Designing a minibinder against a Thermoplasmata phosphatase domain

The target is a serine/threonine specific protein phosphatases domain-containing protein from Thermoplasmata.

Target sequence: MSGHGASELEECLGEVKEIMEKEPSLVEASGRIMIAGDTHGDLKVTKAIAGRFFEEDFDYLVFLGDYIDRAPLDIGSSIHNINYLLSLKRDMPKEIILLKGNHEANYAIPCHPYVFREEVENAYPGMHEKYVEVFENMPLMVISNKVFASHGGILKGFGLRELREVDKNDLHAIESLTWSDPEFSQIFRGIGIPYGRKDLEEFLNGIGASVLIKGHDYSTNGMAIYGGKCLTIFSSRSYKDMGNSGILIAEIKSEVGGIDDVKVKNLSDGKWRDYATEIIE

Starting binder: DDDDLDEIARARTRRERRRAIWRRYDRLIDDVEAGLGGDPDDIDDAWFELREYGRRLAAAFALR

A model of the two together, with the target as the first chain:
Amino acid sequence: MSGHGASELEECLGEVKEIMEKEPSLVEASGRIMIAGDTHGDLKVTKAIAGRFFEEDFDYLVFLGDYIDRAPLDIGSSIHNINYLLSLKRDMPKEIILLKGNHEANYAIPCHPYVFREEVENAYPGMHEKYVEVFENMPLMVISNKVFASHGGILKGFGLRELREVDKNDLHAIESLTWSDPEFSQIFRGIGIPYGRKDLEEFLNGIGASVLIKGHDYSTNGMAIYGGKCLTIFSSRSYKDMGNSGILIAEIKSEVGGIDDVKVKNLSDGKWRDYATEIIE
Amino acid sequence: DDDDLDEIARARTRRERRRAIWRRYDRLIDDVEAGLGGDPDDIDDAWFELREYGRRLAAAFALR
Repeated sequence: MSGHGASELEECLGEVKEIMEKEPSLVEASGRIMIAGDTHGDLKVTKAIAGRFFEEDFDYLVFLGDYIDRAPLDIGSSIHNINYLLSLKRDMPKEIILLKGNHEANYAIPCHPYVFREEVENAYPGMHEKYVEVFENMPLMVISNKVFASHGGILKGFGLRELREVDKNDLHAIESLTWSDPEFSQIFRGIGIPYGRKDLEEFLNGIGASVLIKGHDYSTNGMAIYGGKCLTIFSSRSYKDMGNSGILIAEIKSEVGGIDDVKVKNLSDGKWRDYATEIIE
Repeated sequence: DDDDLDEIARARTRRERRRAIWRRYDRLIDDVEAGLGGDPDDIDDAWFELREYGRRLAAAFALR
């Protein structure tokens, strides 16, 4: 059932796989960084994020994972969102950093529901495995300007040297970094390794970072818990009926000594507006 | 869209040029999205052209 569009898509997927194969689990980036959280198929928001990145003076655009599943009804399928991001990654491989979320890690630790396979097979029969080959190669972590960023969590007991050696497909690393939540959040998912304030402080101190920026949890979007050391960013319209506070991104243009050095923006009425991060002790 | 090409041609700063090229790139993705379930050749043409504007975007970004 594949047409000519499937051959160009397959080529793009192969190219991105090769690019990502050369990327480490921990991407170390120096410069001005924009960070987006879960986009969950929201191509409209993803385009607004990319637009701001290209119009403003940034060096890197980091997405924290969860690009697929739960697309808004007006978009209809999450394949559009991931295809846009992968085409950007192909074309600007140094500037675009796509971290693995728990939905992209379904091949290793199943998530429920996972509707992405059906979405792919409906649009491009036979192509789902090519997407999985890309997902297997996505990095897990970014460190920049004393910020550590991942989809959901940390690796307790790891220093910077150990983080640099993490295999992108290590099951413990995937569980810890993509499924975990802070103990503060009181979320029980049946998987993941909860981390408290002391766990986070020890981890950040051990790697020379000041703040964790993560996604994963819409309910703490825009909150910097643990005295400002753990900021959650969620970047989609998903879960608005369940308390998602907005469509947020983080911007870092210099070294971060604490949460006050991180600028947060909210997309509202087609414009990016300053957002007052809620600091929780 | 010919309006996108005119915007690129009229850009007077590196920032304006980068923005104009990105807008073309963004529109080409819309063509891919709109074409799913339609003529496969149109989808492939949009993907192929997207690659060209990806190269231009990267070049414009490098000059900032």

All structures and outcomes here are computed rather than measured, so experiments could show different effects.

Problem: Were the binder to carry F48->Y, how would it fare against the starting design?

Solution: Likely worse, by prediction. F48, in the binder's third helix, has no lasting target contact, and with tyrosine the complex cannot be modelled reliably. The contacts do not explain why an added hydroxyl matters.

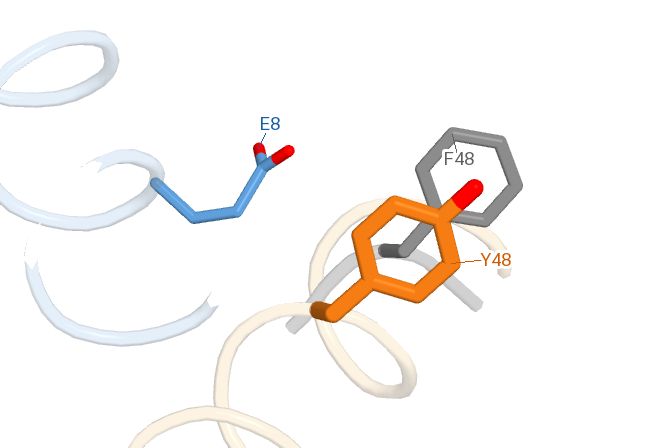
F48->Y beside target E8, with the old side chain gray, the new one orange and target residues blue. Dashes in these pictures mark polar contacts in a single prediction; the discussion ignores those that don't recur across predictions.

Problem: Is L57->E predicted to be deleterious to binding?

Solution: Yes, it is predicted to be deleterious. Binder L57, in the third helix, rests against target F54 and M92, whereas the variant finds no dependable placement. Burying a charge against these oily side chains is probably costly.

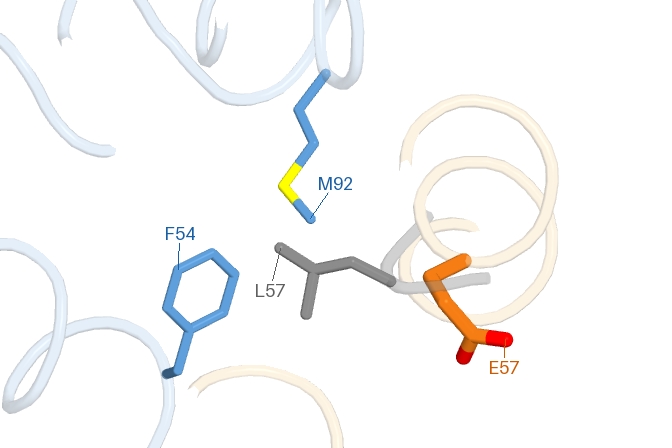
L57->E with target F54 and M92.

Problem: How would G54->Y change the binder's engagement with the target?

Solution: It weakens predicted engagement. Binder G54, in the third helix, only grazes target D91, and tyrosine leaves the binding mode uncertain. There may be no room for a ring.

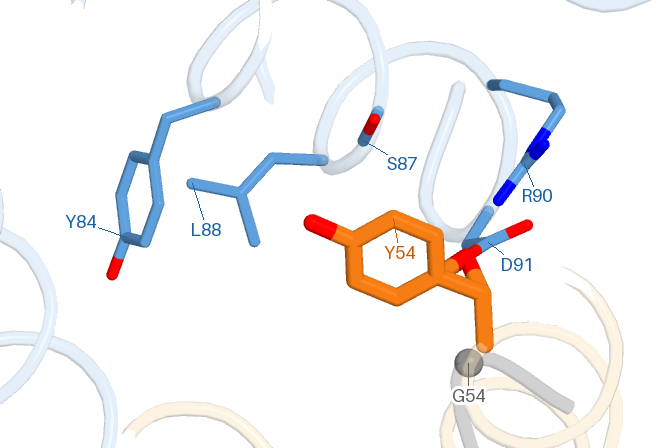
G54->Y with target Y84, S87, L88, R90 and D91.

Problem: Predict the consequence of R51->N for target engagement.

Solution: Probably weaker engagement, as modelled. From the third helix, binder R51 forms salt bridges with target E11 and E15 and lies against target R90 despite their like charges. The variant has no convincing fit, plausibly because short, neutral asparagine cannot replace those bridges.

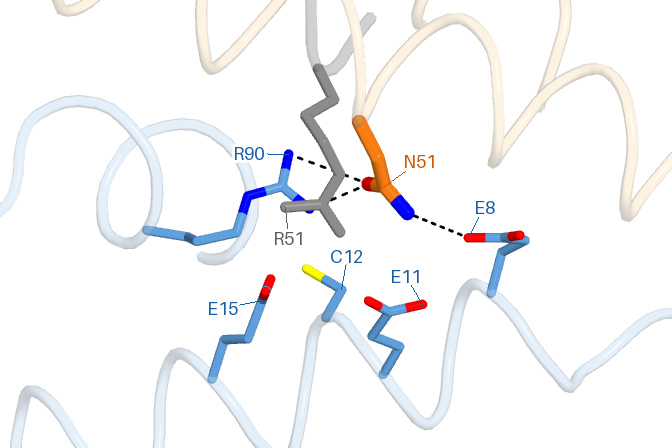
R51->N with target E8, E11, C12, E15 and R90.

Problem: Is the G54->N variant predicted to bind more strongly than the best design so far, still the starting one?

Solution: No, it is predicted to be weaker. Asparagine, like tyrosine, yields no reliable complex. Since both displace a glycine that just brushes target D91, this site may need minimal bulk.

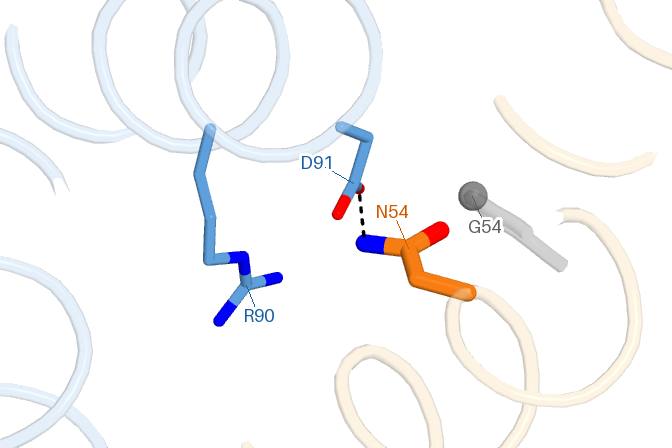
G54->N with target R90 and D91.

Problem: Were the binder to carry I29->V + L50->N + R51->F, how would it compare with the best design so far?

Solution: Likely worse, with no trustworthy predicted arrangement. Binder I29, in the second helix, leans on target Y84, while binder L50, in the third, skims target S87 and R90. Removing the binder's R51 charge again is a plausible cause, but the mutations cannot be judged separately. The starting design stays.

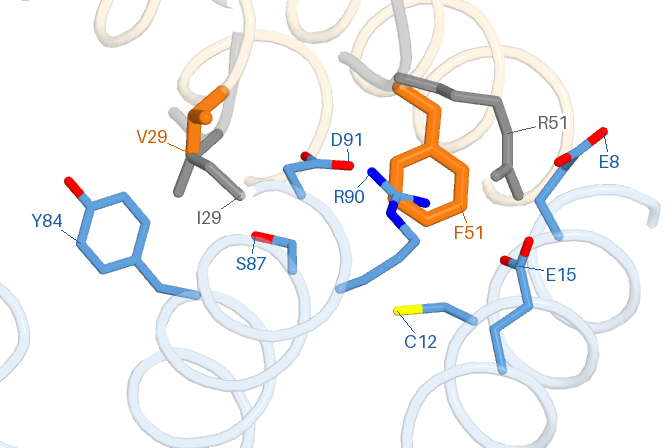
R51->F and I29->V, overlaid on the earlier design's pose, with target E8, C12, E15, Y84, S87, R90 and D91.

Problem: Is F48->I predicted to be deleterious to binding?

Solution: No; it is predicted to be advantageous, and is carried forward. Isoleucine settles against target E8, where phenylalanine had no steady partner. Binder D44 also trades an unfavorable approach to the charge of E8 for a hydrogen bond to its backbone. A non-aromatic side chain may let the helix seat better here.

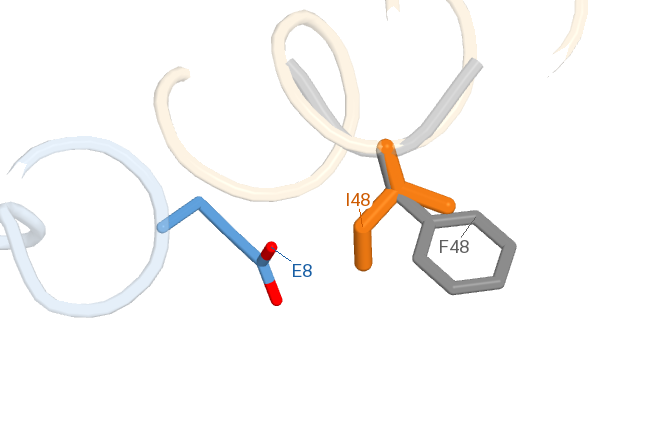
F48->I with target E8.

Problem: How would D44->N change the binder's engagement with the target?

Solution: It strengthens predicted engagement, and is kept. Binder D44, in the third helix, touches target G5 and E8 and hydrogen bonds to S7 and the E8 backbone. Asparagine retains only the E8 contacts in this model, so the gain probably comes from removing a negative charge beside a glutamate.

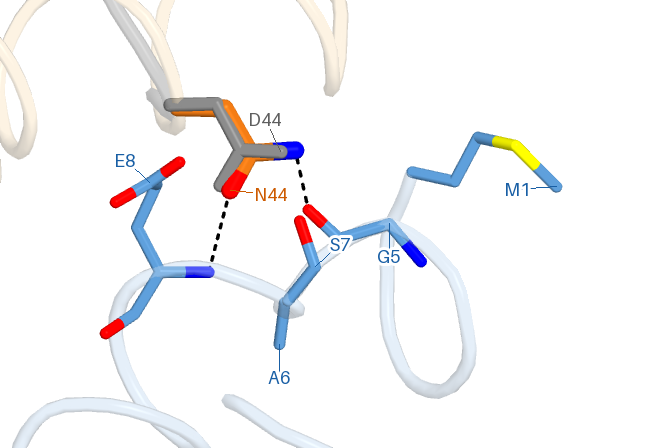
D44->N with target M1, G5, A6, S7 and E8.

Problem: Predict the consequence of D30->N for target engagement.

Solution: Probably much weaker engagement, as modelled, so aspartate stays. The salt bridge from binder D30, in the second helix, to target K47 becomes a hydrogen bond, and binder R18 stops resting on target F54. The same substitution that helps beside a glutamate seems to remove a valuable attraction beside a lysine.

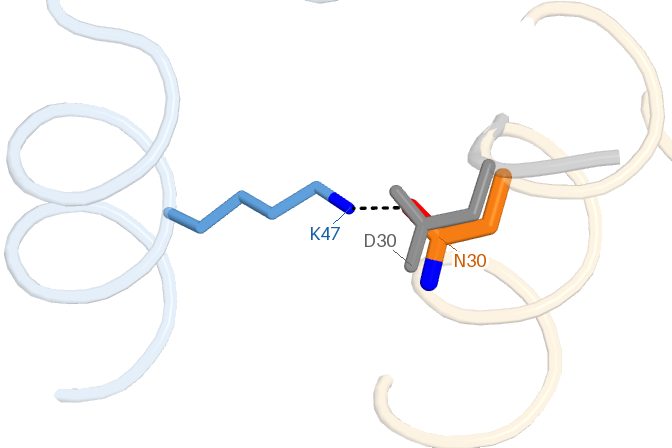
D30->N with target K47.

Problem: Is the E33->V variant predicted to bind more strongly than the best design so far?

Solution: Yes, it is predicted to be stronger, and valine is retained. Both residues sit against target H80 from the binder's second helix. The contacts alone do not explain the gain, though valine may cover the ring without the cost of shielding a charge from water.

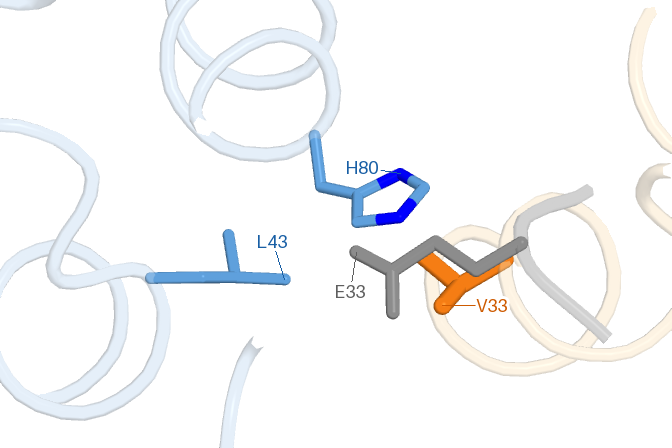
E33->V with target L43 and H80.

Problem: Were the binder to carry W22->F + I29->F + I48->R, how would it fare against the best design so far?

Solution: Likely far better, by prediction, and all three are carried forward. In the binder's second helix, F22 keeps tryptophan's contacts with target A50, G51 and F54 but gives up K47 and a hydrogen bond to Y84. Binder F29 extends beyond target Y84 to L43, H80 and N83. Binder R48 still lies against target E8 and adds a salt bridge to it.

Elsewhere, binder R15 gains a salt bridge to target E55, and binder D26 a hydrogen bond to target Y84. Binder Y25 loses its hydrogen bond to target D91 and its packing on S87, now bonding to that serine's side chain instead of its backbone. Broader packing and better charge pairing may both contribute, but no single mutation can be credited.

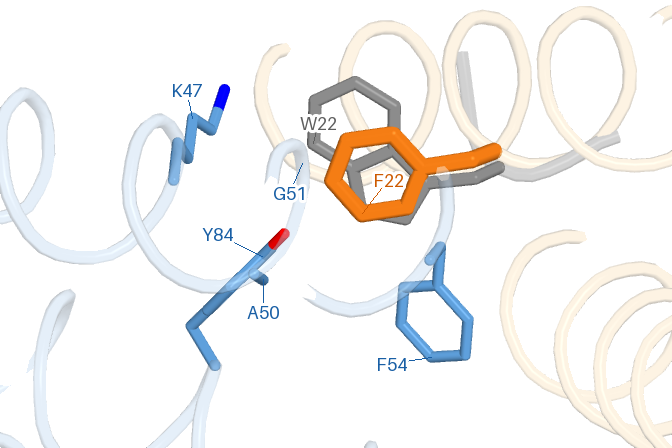
W22->F with target K47, A50, G51, F54 and Y84.

Problem: Is I43->L predicted to be deleterious to binding?

Solution: No, it is predicted to be about neutral, so isoleucine stays. Binder I43, in the third helix, only brushes target G5 and Y124. Leucine meets both more fully, but that apparently adds little.

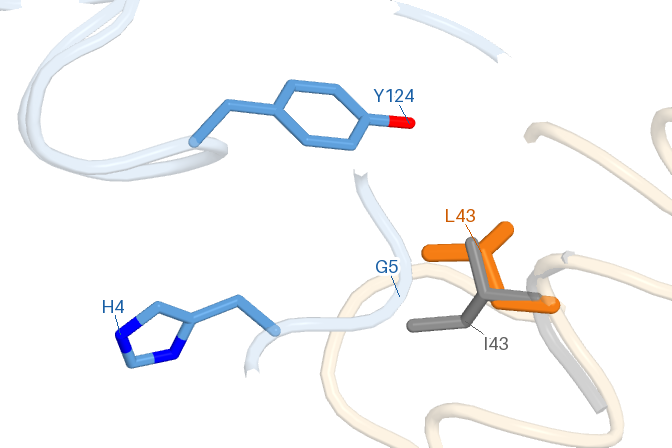
I43->L with target H4, G5 and Y124.

Problem: How would F61->W change the binder's engagement with the target?

Solution: It leaves predicted engagement essentially unchanged, and is not adopted. Near the end of the third helix, binder F61 nestles against target F53, F54, M92 and E95. Tryptophan also reaches target F58, while binder R18 loses its packing on target F54, so gain and loss may cancel.

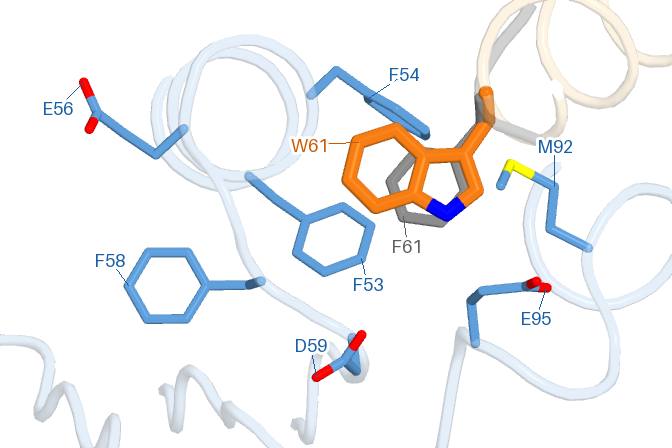
F61->W with target F53, F54, E56, F58, D59, M92 and E95.

Problem: Predict the consequence of F22->L for target engagement.

Solution: Probably little change, as modelled, so phenylalanine remains. Leucine still covers target A50 and F54 but misses G51. At target E55, binder R19 gains packing while binder R15 loses a backbone hydrogen bond. The site seems to need a hydrophobic group, not necessarily a ring.

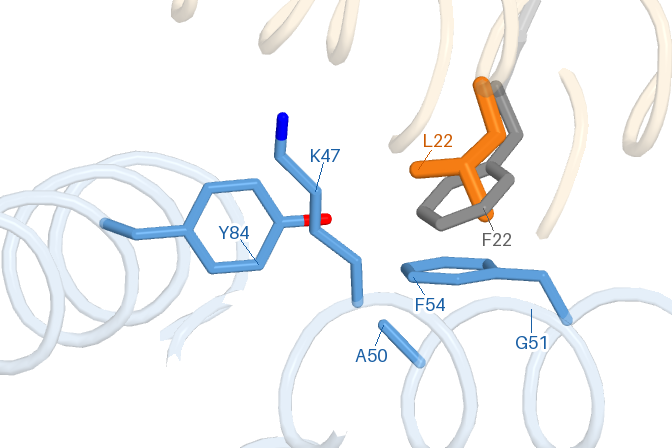
F22->L with target K47, A50, G51, F54 and Y84.

The best design overall carries W22->F + I29->F + E33->V + D44->N + F48->R and is predicted to bind far better than the starting design.

Final binder: DDDDLDEIARARTRRERRRAIFRRYDRLFDDVVAGLGGDPDDINDAWRELREYGRRLAAAFALR

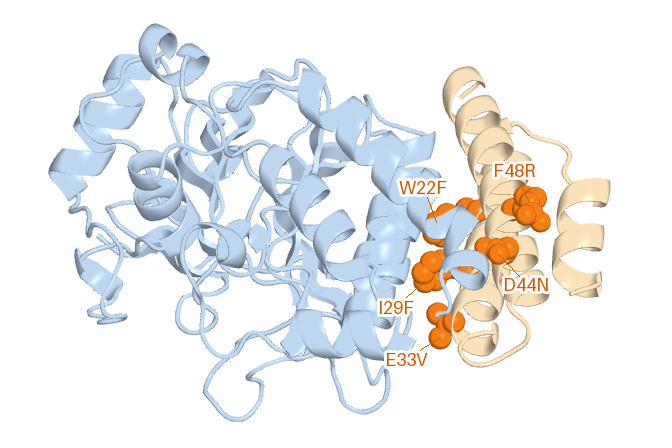
The final complex, with the target pale blue, the binder pale orange and side chains that differ from the start as orange spheres.

The predictions favor hydrophobic side chains at binder positions 22, 57 and 61 around target F54, and binder Y25, F29 and V33 along the target helix bearing H80, Y84 and L88. They also favor matched charges: binder D30 against target K47, binder R51 against target E15, and neutral binder N44 beside target E8. That glutamate accepts binder I48 or R48, though R48, like F29, is supported only in combination.

The predictions argue against removing the charge at binder position 30 or 51, introducing glutamate at 57, enlarging G54 or placing tyrosine at 48. Extra contact at 43 or 61 brings no clear predicted benefit.